Engineer: The target is a putative Se/S carrier protein-like domain-containing protein from Clostridiaceae, or possibly one domain of it: MQYEEQYIFVFASNYHGYYIEELLKRHNIKCTLRKAPRAVGKSCNTAIYISEKDLEKAVGLIKQGKTTYQGLYKISIAADHTTEYVKINM

The starting design is an 89-residue minibinder: GEEESEEAVRRALRVFRRLLDRDPSLRQMLIELARRGGEAAMERIAQGFFIDADEDYVPAAARRVFRLARGGKRMSDAEFRRRLEALLQ

Backbone model:
């Protein structure tokens, strides 16, 4: 089974998320903007989902654009079939 | 429409001012978007501002701010702020 978007960036604000979505799409990175999962976000945090193949490029673009994210997480499925979020420090 | 009234525009411009005062990265974000992004992208990001502020979106205010941002690369921080304050008059 291939989940294409296994990484999420969490942002404190909608405008940061919308800006990063535009930035990534302009650089041909497929991404999906959604509300953050409650496990990793507070209230109305915005999340951008991307695939592992694009992760390094996306992080570089975000840092080059002087925009910050609250957190970066890898989505994984635990042995009991629950969704886990592992914080990534990049 | 009615969202374009002078009072609605002024209220919306105060939302932009508040966000620009609180987020030092926002001015650069708007300037870069204005130079490289399309009008639809700028409007979508402006809608995010109003969602975050829990205010109604006012397109005329957003257009004025983005017009200012198009010239922002040639402005100092102080000049950009002064011109934003002028929009509130």
């Amino acid at each position: 089974m291939q989940y294409e978007e296994q990484y999420i960036f969490v942002f404190a604000s909608n405008y940061h998320g919308y800006y990063i979505e535009e930035l990534l799409k302009r650089h041909n990175i497929k991404c999906t903007l959604r509300k953050a999962p409650r496990a990793v976000g507070k209230s109305c945090n915005t999340a951008i989902y991307i695939s592992e193949k694009d992760l390094e490029k996306a992080v570089g673009l975000i840092k080059q654009g002087k925009t910050t994210y609250q957190g970066l997480y890898k989505i994984s499925i635990a042995a009991d079939h629950t969704t886990e979020y592992v914080k990534i420090n990049m | 429409g009615e969202e374009e009234s002078e009072e609605a525009v002024r209220r919306a411009l105060r939302v932009f001012r508040r966000l620009l005062d609180r987020d030092p990265s926002l001015r650069q974000m708007l300037i870069e978007l204005a130079r490289r992004g399309g009008e639809a992208a700028m409007e979508r990001i402006a809608q995010g501002f109003f969602i975050d502020a829990d205010e109604d979106y006012v397109p005329a205010a957003a257009r004025r701010v983005f017009r200012l941002a198009r010239g922002g690369k040639r402005m100092s921080d102080a000049e950009f702020r002064r011109r934003l304050e002028a929009l509130l008059q």

Where do they meet?

Analyst: The site is mostly helical, running from target S13 to about R26, and includes the tyrosines Y15, Y18 and Y19. The binder faces it with its first three helices and a loop. All structures and binding outcomes here are computer predictions, not measurements.

Engineer: What does D23->Y do in the binder's loop?

Analyst: Computed binding goes down sharply. Binder D23 hydrogen-bonds to target Y15 and H16, and a bulky, neutral tyrosine probably cannot reproduce that arrangement. The variant has no reliable modelled position, so its contacts are unknown.

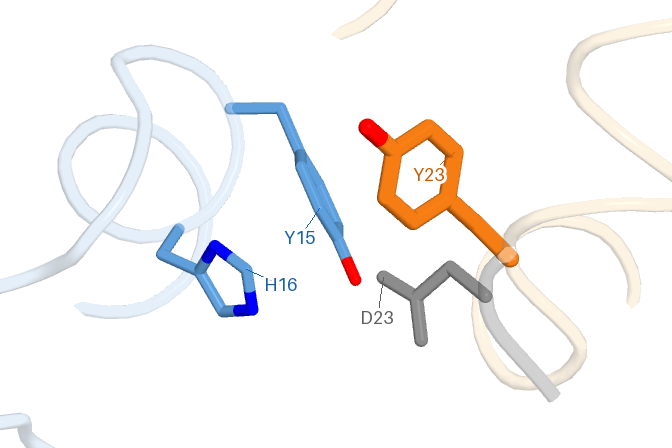
Binder D23->Y beside target Y15 and H16, with the old side chain gray, the new one orange and target residues blue. Each close-up shows one of several predicted models, with close polar atoms joined by dashes; the discussion ignores those that don't recur across predictions.

Engineer: And D52->T, in helix 3?

Analyst: Predicted affinity is lower than for the starting design. Binder D52 rests against target S13 and N14, hydrogen-bonding to the N14 side chain and the backbone of N14 and Y15. Threonine's placement is uncertain, but it lacks the carboxylate that likely holds this network together.

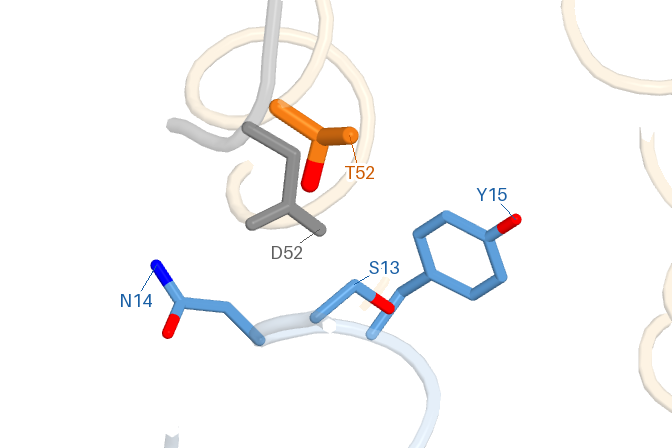
Binder D52->T with target S13, N14 and Y15.

Engineer: What about G48->N, a turn earlier?

Analyst: It underperforms in silico. Binder G48 only grazes target N14, Y15 and Y18. Having no side chain may let the helix approach closely, though the asparagine complex is too uncertain to confirm that.

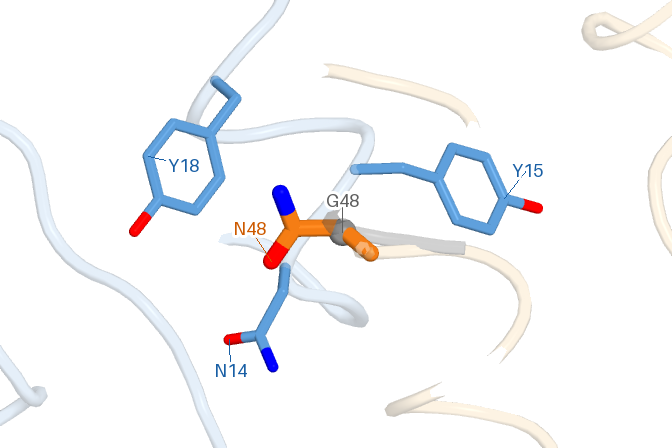
Binder G48->N with target N14, Y15 and Y18.

Engineer: And G48->L?

Analyst: Predicted binding is greatly reduced, with no dependable binding geometry. Since both a polar and a nonpolar replacement lose to glycine, I infer that space beside target N14, Y15 and Y18 is limited.

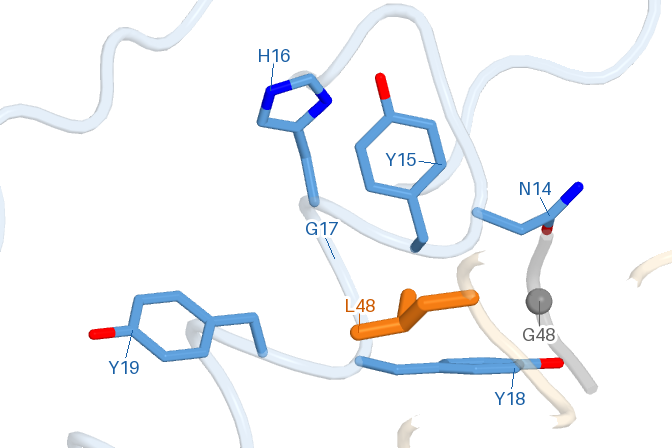
Binder G48->L, overlaid on the earlier design's pose, with target residues N14 through Y19.

Engineer: How does F49->Y fare, next door?

Analyst: It is a far poorer predicted binder. Binder F49 lies against target Y15. Tyrosine adds only a hydroxyl, which may lack room or a hydrogen-bond partner there, but the variant cannot be placed well enough to tell.

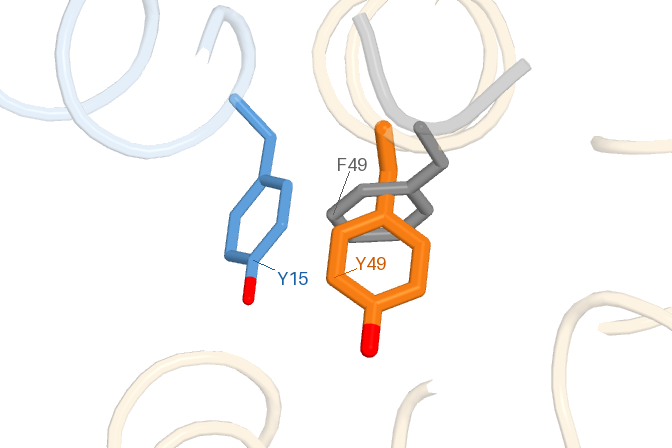
Binder F49->Y, overlaid on the earlier design's pose, with target Y15.

Engineer: What happens with S25->E in helix 2?

Analyst: Computed binding goes down. Binder S25 just brushes target H16 and K66. A glutamate might seem suited to a nearby lysine, but no trustworthy complex emerges, and serine's light contacts do not explain the loss.

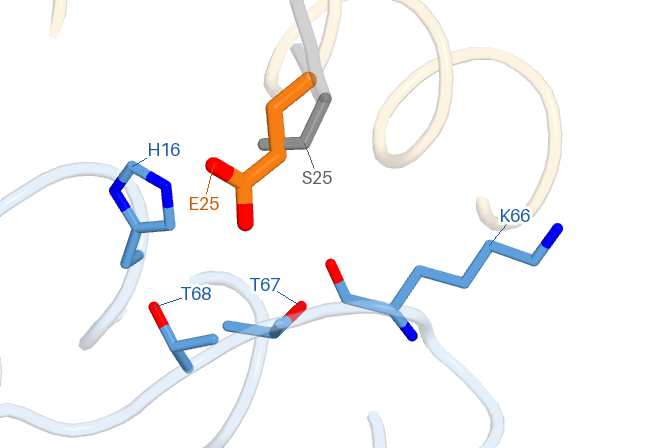
Binder S25->E with target H16, K66, T67 and T68.

Engineer: Back in the loop, what about D23->M?

Analyst: Predicted affinity is lower, and the docking is uncertain. Methionine is flexible but nonpolar, so it presumably forfeits aspartate's hydrogen bonds to target Y15 and H16.

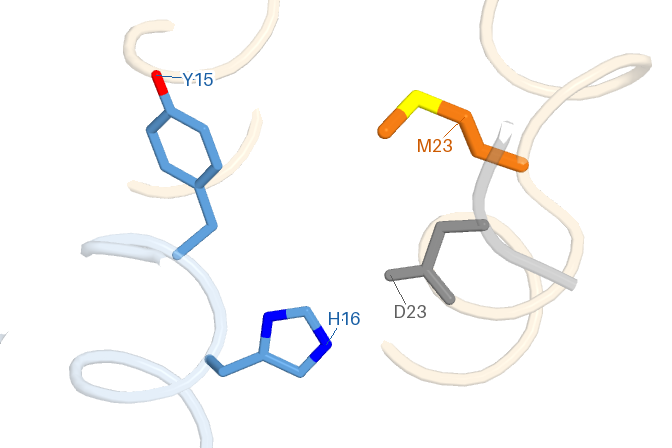
Binder D23->M with target Y15 and H16.

Engineer: And L19->V in helix 1?

Analyst: That variant underperforms the starting design in silico. Binder L19 touches target Y15. Valine is shorter and less favorable in a helix, and either could matter, though its own contacts are unresolved.

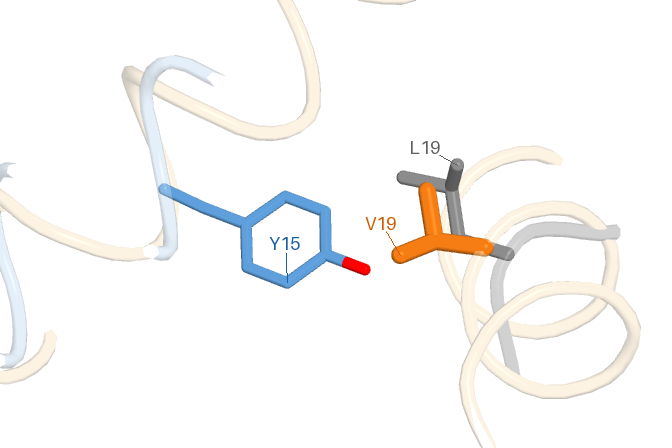
Binder L19->V with target Y15.

Engineer: What does D52->G give?

Analyst: Reduced predicted binding, without a well-defined complex. Glycine removes the side chain that bonds to target N14 and the Y15 backbone, and it may also loosen binder helix 3.

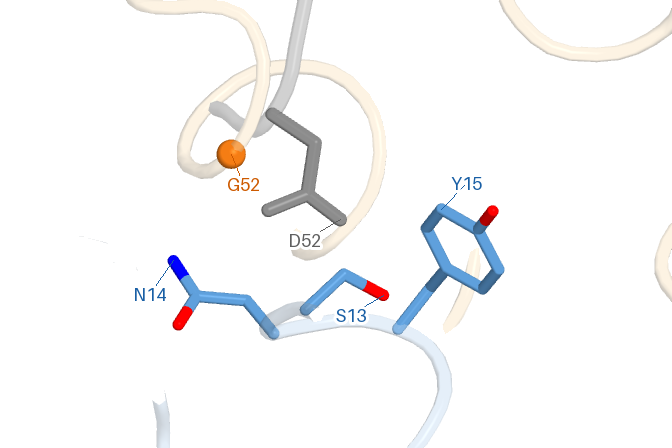
Binder D52->G with target S13, N14 and Y15.

Engineer: And D52->Q?

Analyst: It too is a poorer predicted binder, with unclear placement. Glutamine can hydrogen-bond, but is longer and neutral. Target N14 and Y15 begin a helix, where exposed backbone NH groups typically welcome a carboxylate. That could explain why aspartate beats threonine, glycine and glutamine alike.

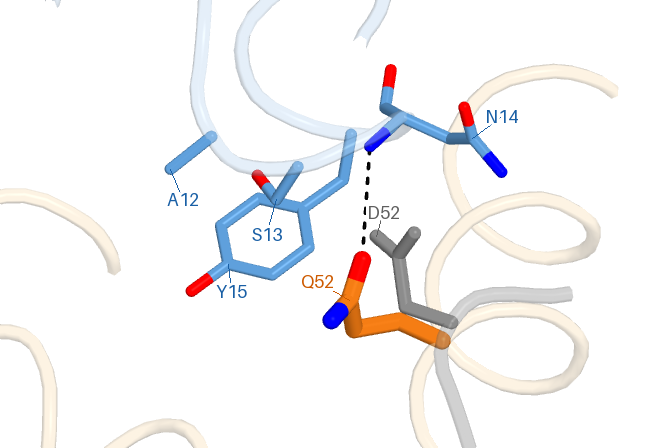
Binder D52->Q with target A12, S13, N14 and Y15.

Engineer: How about F49->H?

Analyst: Computed binding drops, and the new ring cannot be located reliably. Histidine and tyrosine are both more polar than phenylalanine, which suggests that this spot against target Y15 prefers a purely nonpolar ring.

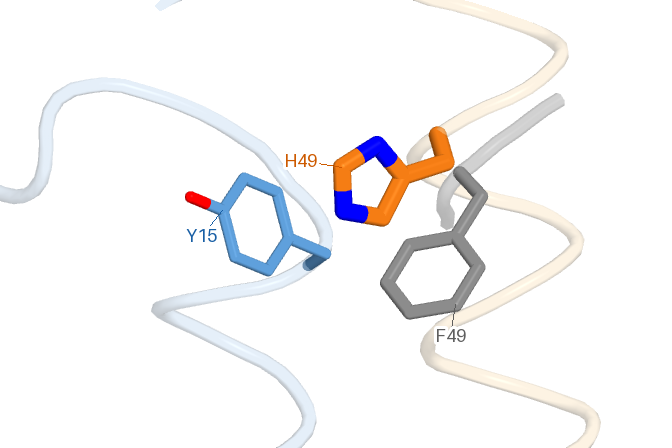
Binder F49->H with target Y15.

Engineer: What does L33->M do in helix 2?

Analyst: Predicted binding is essentially unchanged. Methionine keeps leucine's contact with target Y19 and also reaches target E22, while binder M29 picks up target H16. The additions bring no clear benefit, so the starting sequence remains the best design so far.

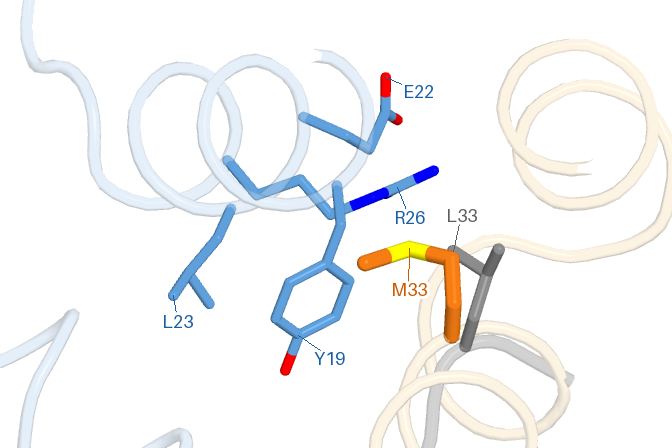
Binder L33->M with target Y19, E22, L23 and R26.

Engineer: And its neighbor, E32->D?

Analyst: Predicted affinity is higher. Binder E32 hardly reaches target Y19, whereas D32 sits against it, hydrogen-bonds to it and forms a salt bridge with target R26. The charge is the same, so the shorter side chain probably holds the carboxylate more favorably. This variant becomes the best design so far.

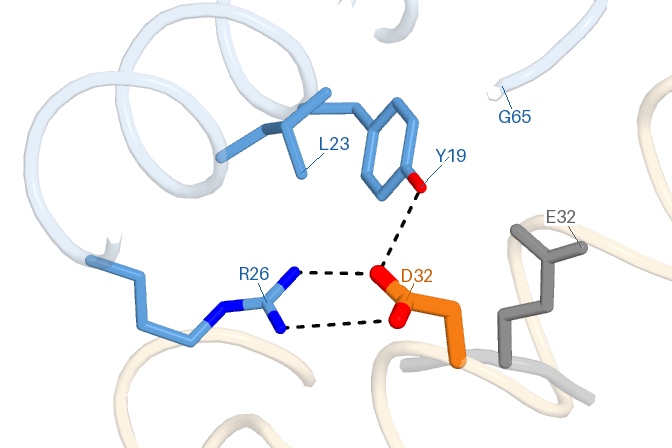
Binder E32->D with target Y19, L23, R26 and G65.

Engineer: With that in place, what about R36->E, a turn along helix 2?

Analyst: Computed binding goes up, and the mutation is kept. Binder R36 lies against target R26, putting positive charges close together. E36 preserves the contact with the opposite charge. No salt bridge is modelled, so relief of repulsion is the likelier explanation.

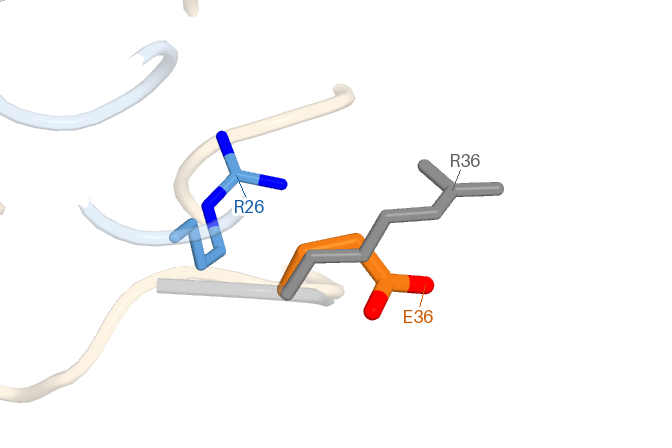
Binder R36->E with target R26.

Engineer: How does A41->L fare in helix 3?

Analyst: It badly underperforms the best design so far in silico. Binder A41 nestles against target E22. Leucine probably crowds a space that suits a methyl group, although the variant gives no credible complex to inspect.

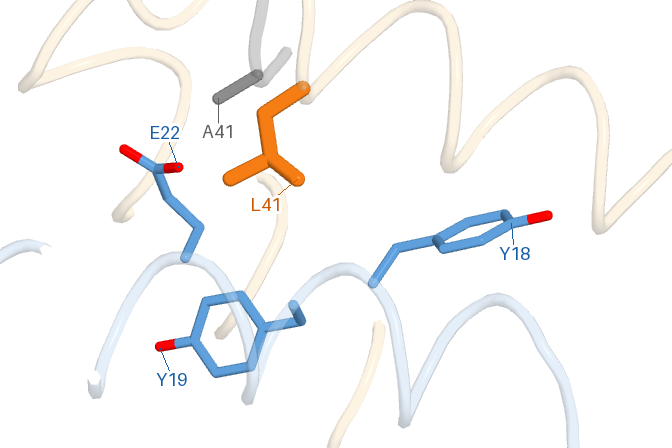
Binder A41->L with target Y18, Y19 and E22.

Engineer: And I45->F, in the same helix?

Analyst: Predicted binding is improved. Binder I45 contacts target Y18 and Y19, while F45 contacts target Y15 and Y19. Binder M29 also gains contact with target H16 and T67. An aromatic ring may fit better among the tyrosines and subtly reseat the interface. F45 is carried forward with D32 and E36.

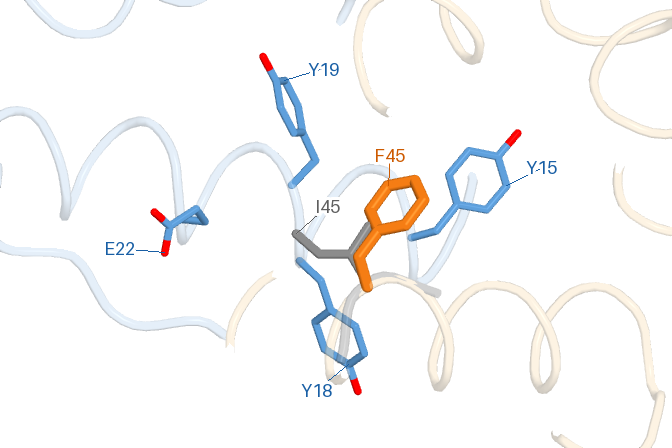
Binder I45->F with target Y15, Y18, Y19 and E22.

Engineer: On that design, what does D23->F do?

Analyst: Predicted affinity is much lower, and the binding geometry is unresolved. Phenylalanine's side chain cannot replace the hydrogen bonds to target Y15 and H16. Together with tyrosine and methionine, it suggests that this loop position needs a compact polar group.

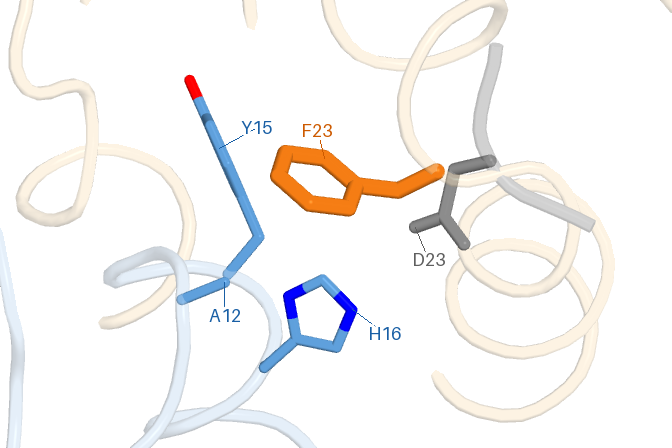
Binder D23->F with target A12, Y15 and H16.

Engineer: What about D32->E in this background?

Analyst: Computed binding goes down, so D32 stays. Here glutamate retains the packing and hydrogen bond with target Y19 and the salt bridge with target R26, and also leans against that arginine. Binder S25 and Q28 gain contact with target K66, including a hydrogen bond from the serine to its backbone, while binder M29 loses target T67. These contacts do not readily explain the decline, though fixing a longer, more flexible side chain in place may cost more.

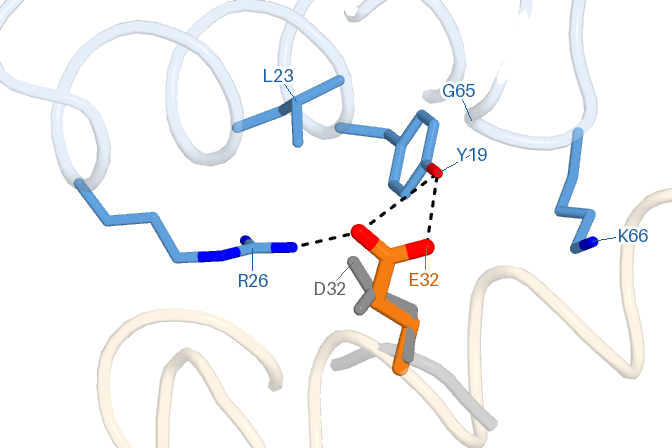
Binder D32->E with target Y19, L23, R26, G65 and K66.

Engineer: Which design is best overall?

Analyst: E32->D + R36->E + I45->F, a far better predicted binder than the start, with a confidently modelled interface. Its sequence is: GEEESEEAVRRALRVFRRLLDRDPSLRQMLIDLAREGGEAAMERFAQGFFIDADEDYVPAAARRVFRLARGGKRMSDAEFRRRLEALLQ

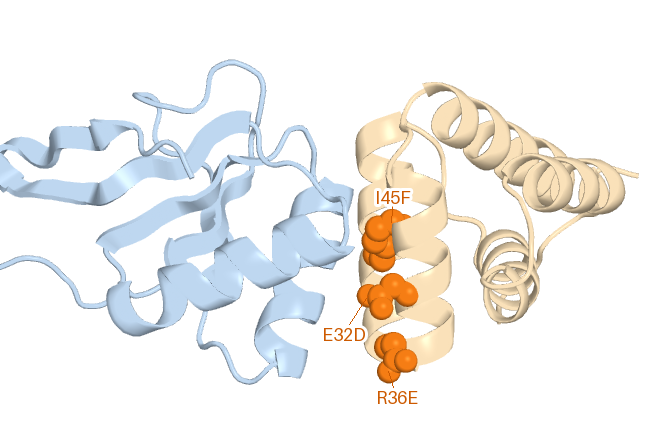
The whole final complex, with the target pale blue, the binder pale orange and side chains that differ from the start as orange spheres.

Engineer: What does this target want from a binder?

Analyst: The predictions favor a nonpolar surface around target Y15 and Y19, supplied by binder L26, M29, L33, F45 and F49. Phenylalanine is preferred at binder positions 45 and 49, position 33 accepts leucine or methionine, and position 19 favors leucine over valine.

Around that surface they favor short acidic side chains: binder D23 for target Y15 and H16, binder D52 for the start of the target helix, and binder D32 for target Y19 and R26. Binder E36 suits the positive charge of target R26, while binder R44 lies against target Y18 and pairs with target E21, though no variant tests that arginine.

On the binder, the predictions argue against enlarging G48 or A41, making the ring at 49 more polar, replacing D23 or D52, putting glutamate at 25, or leaving a positive charge at 36.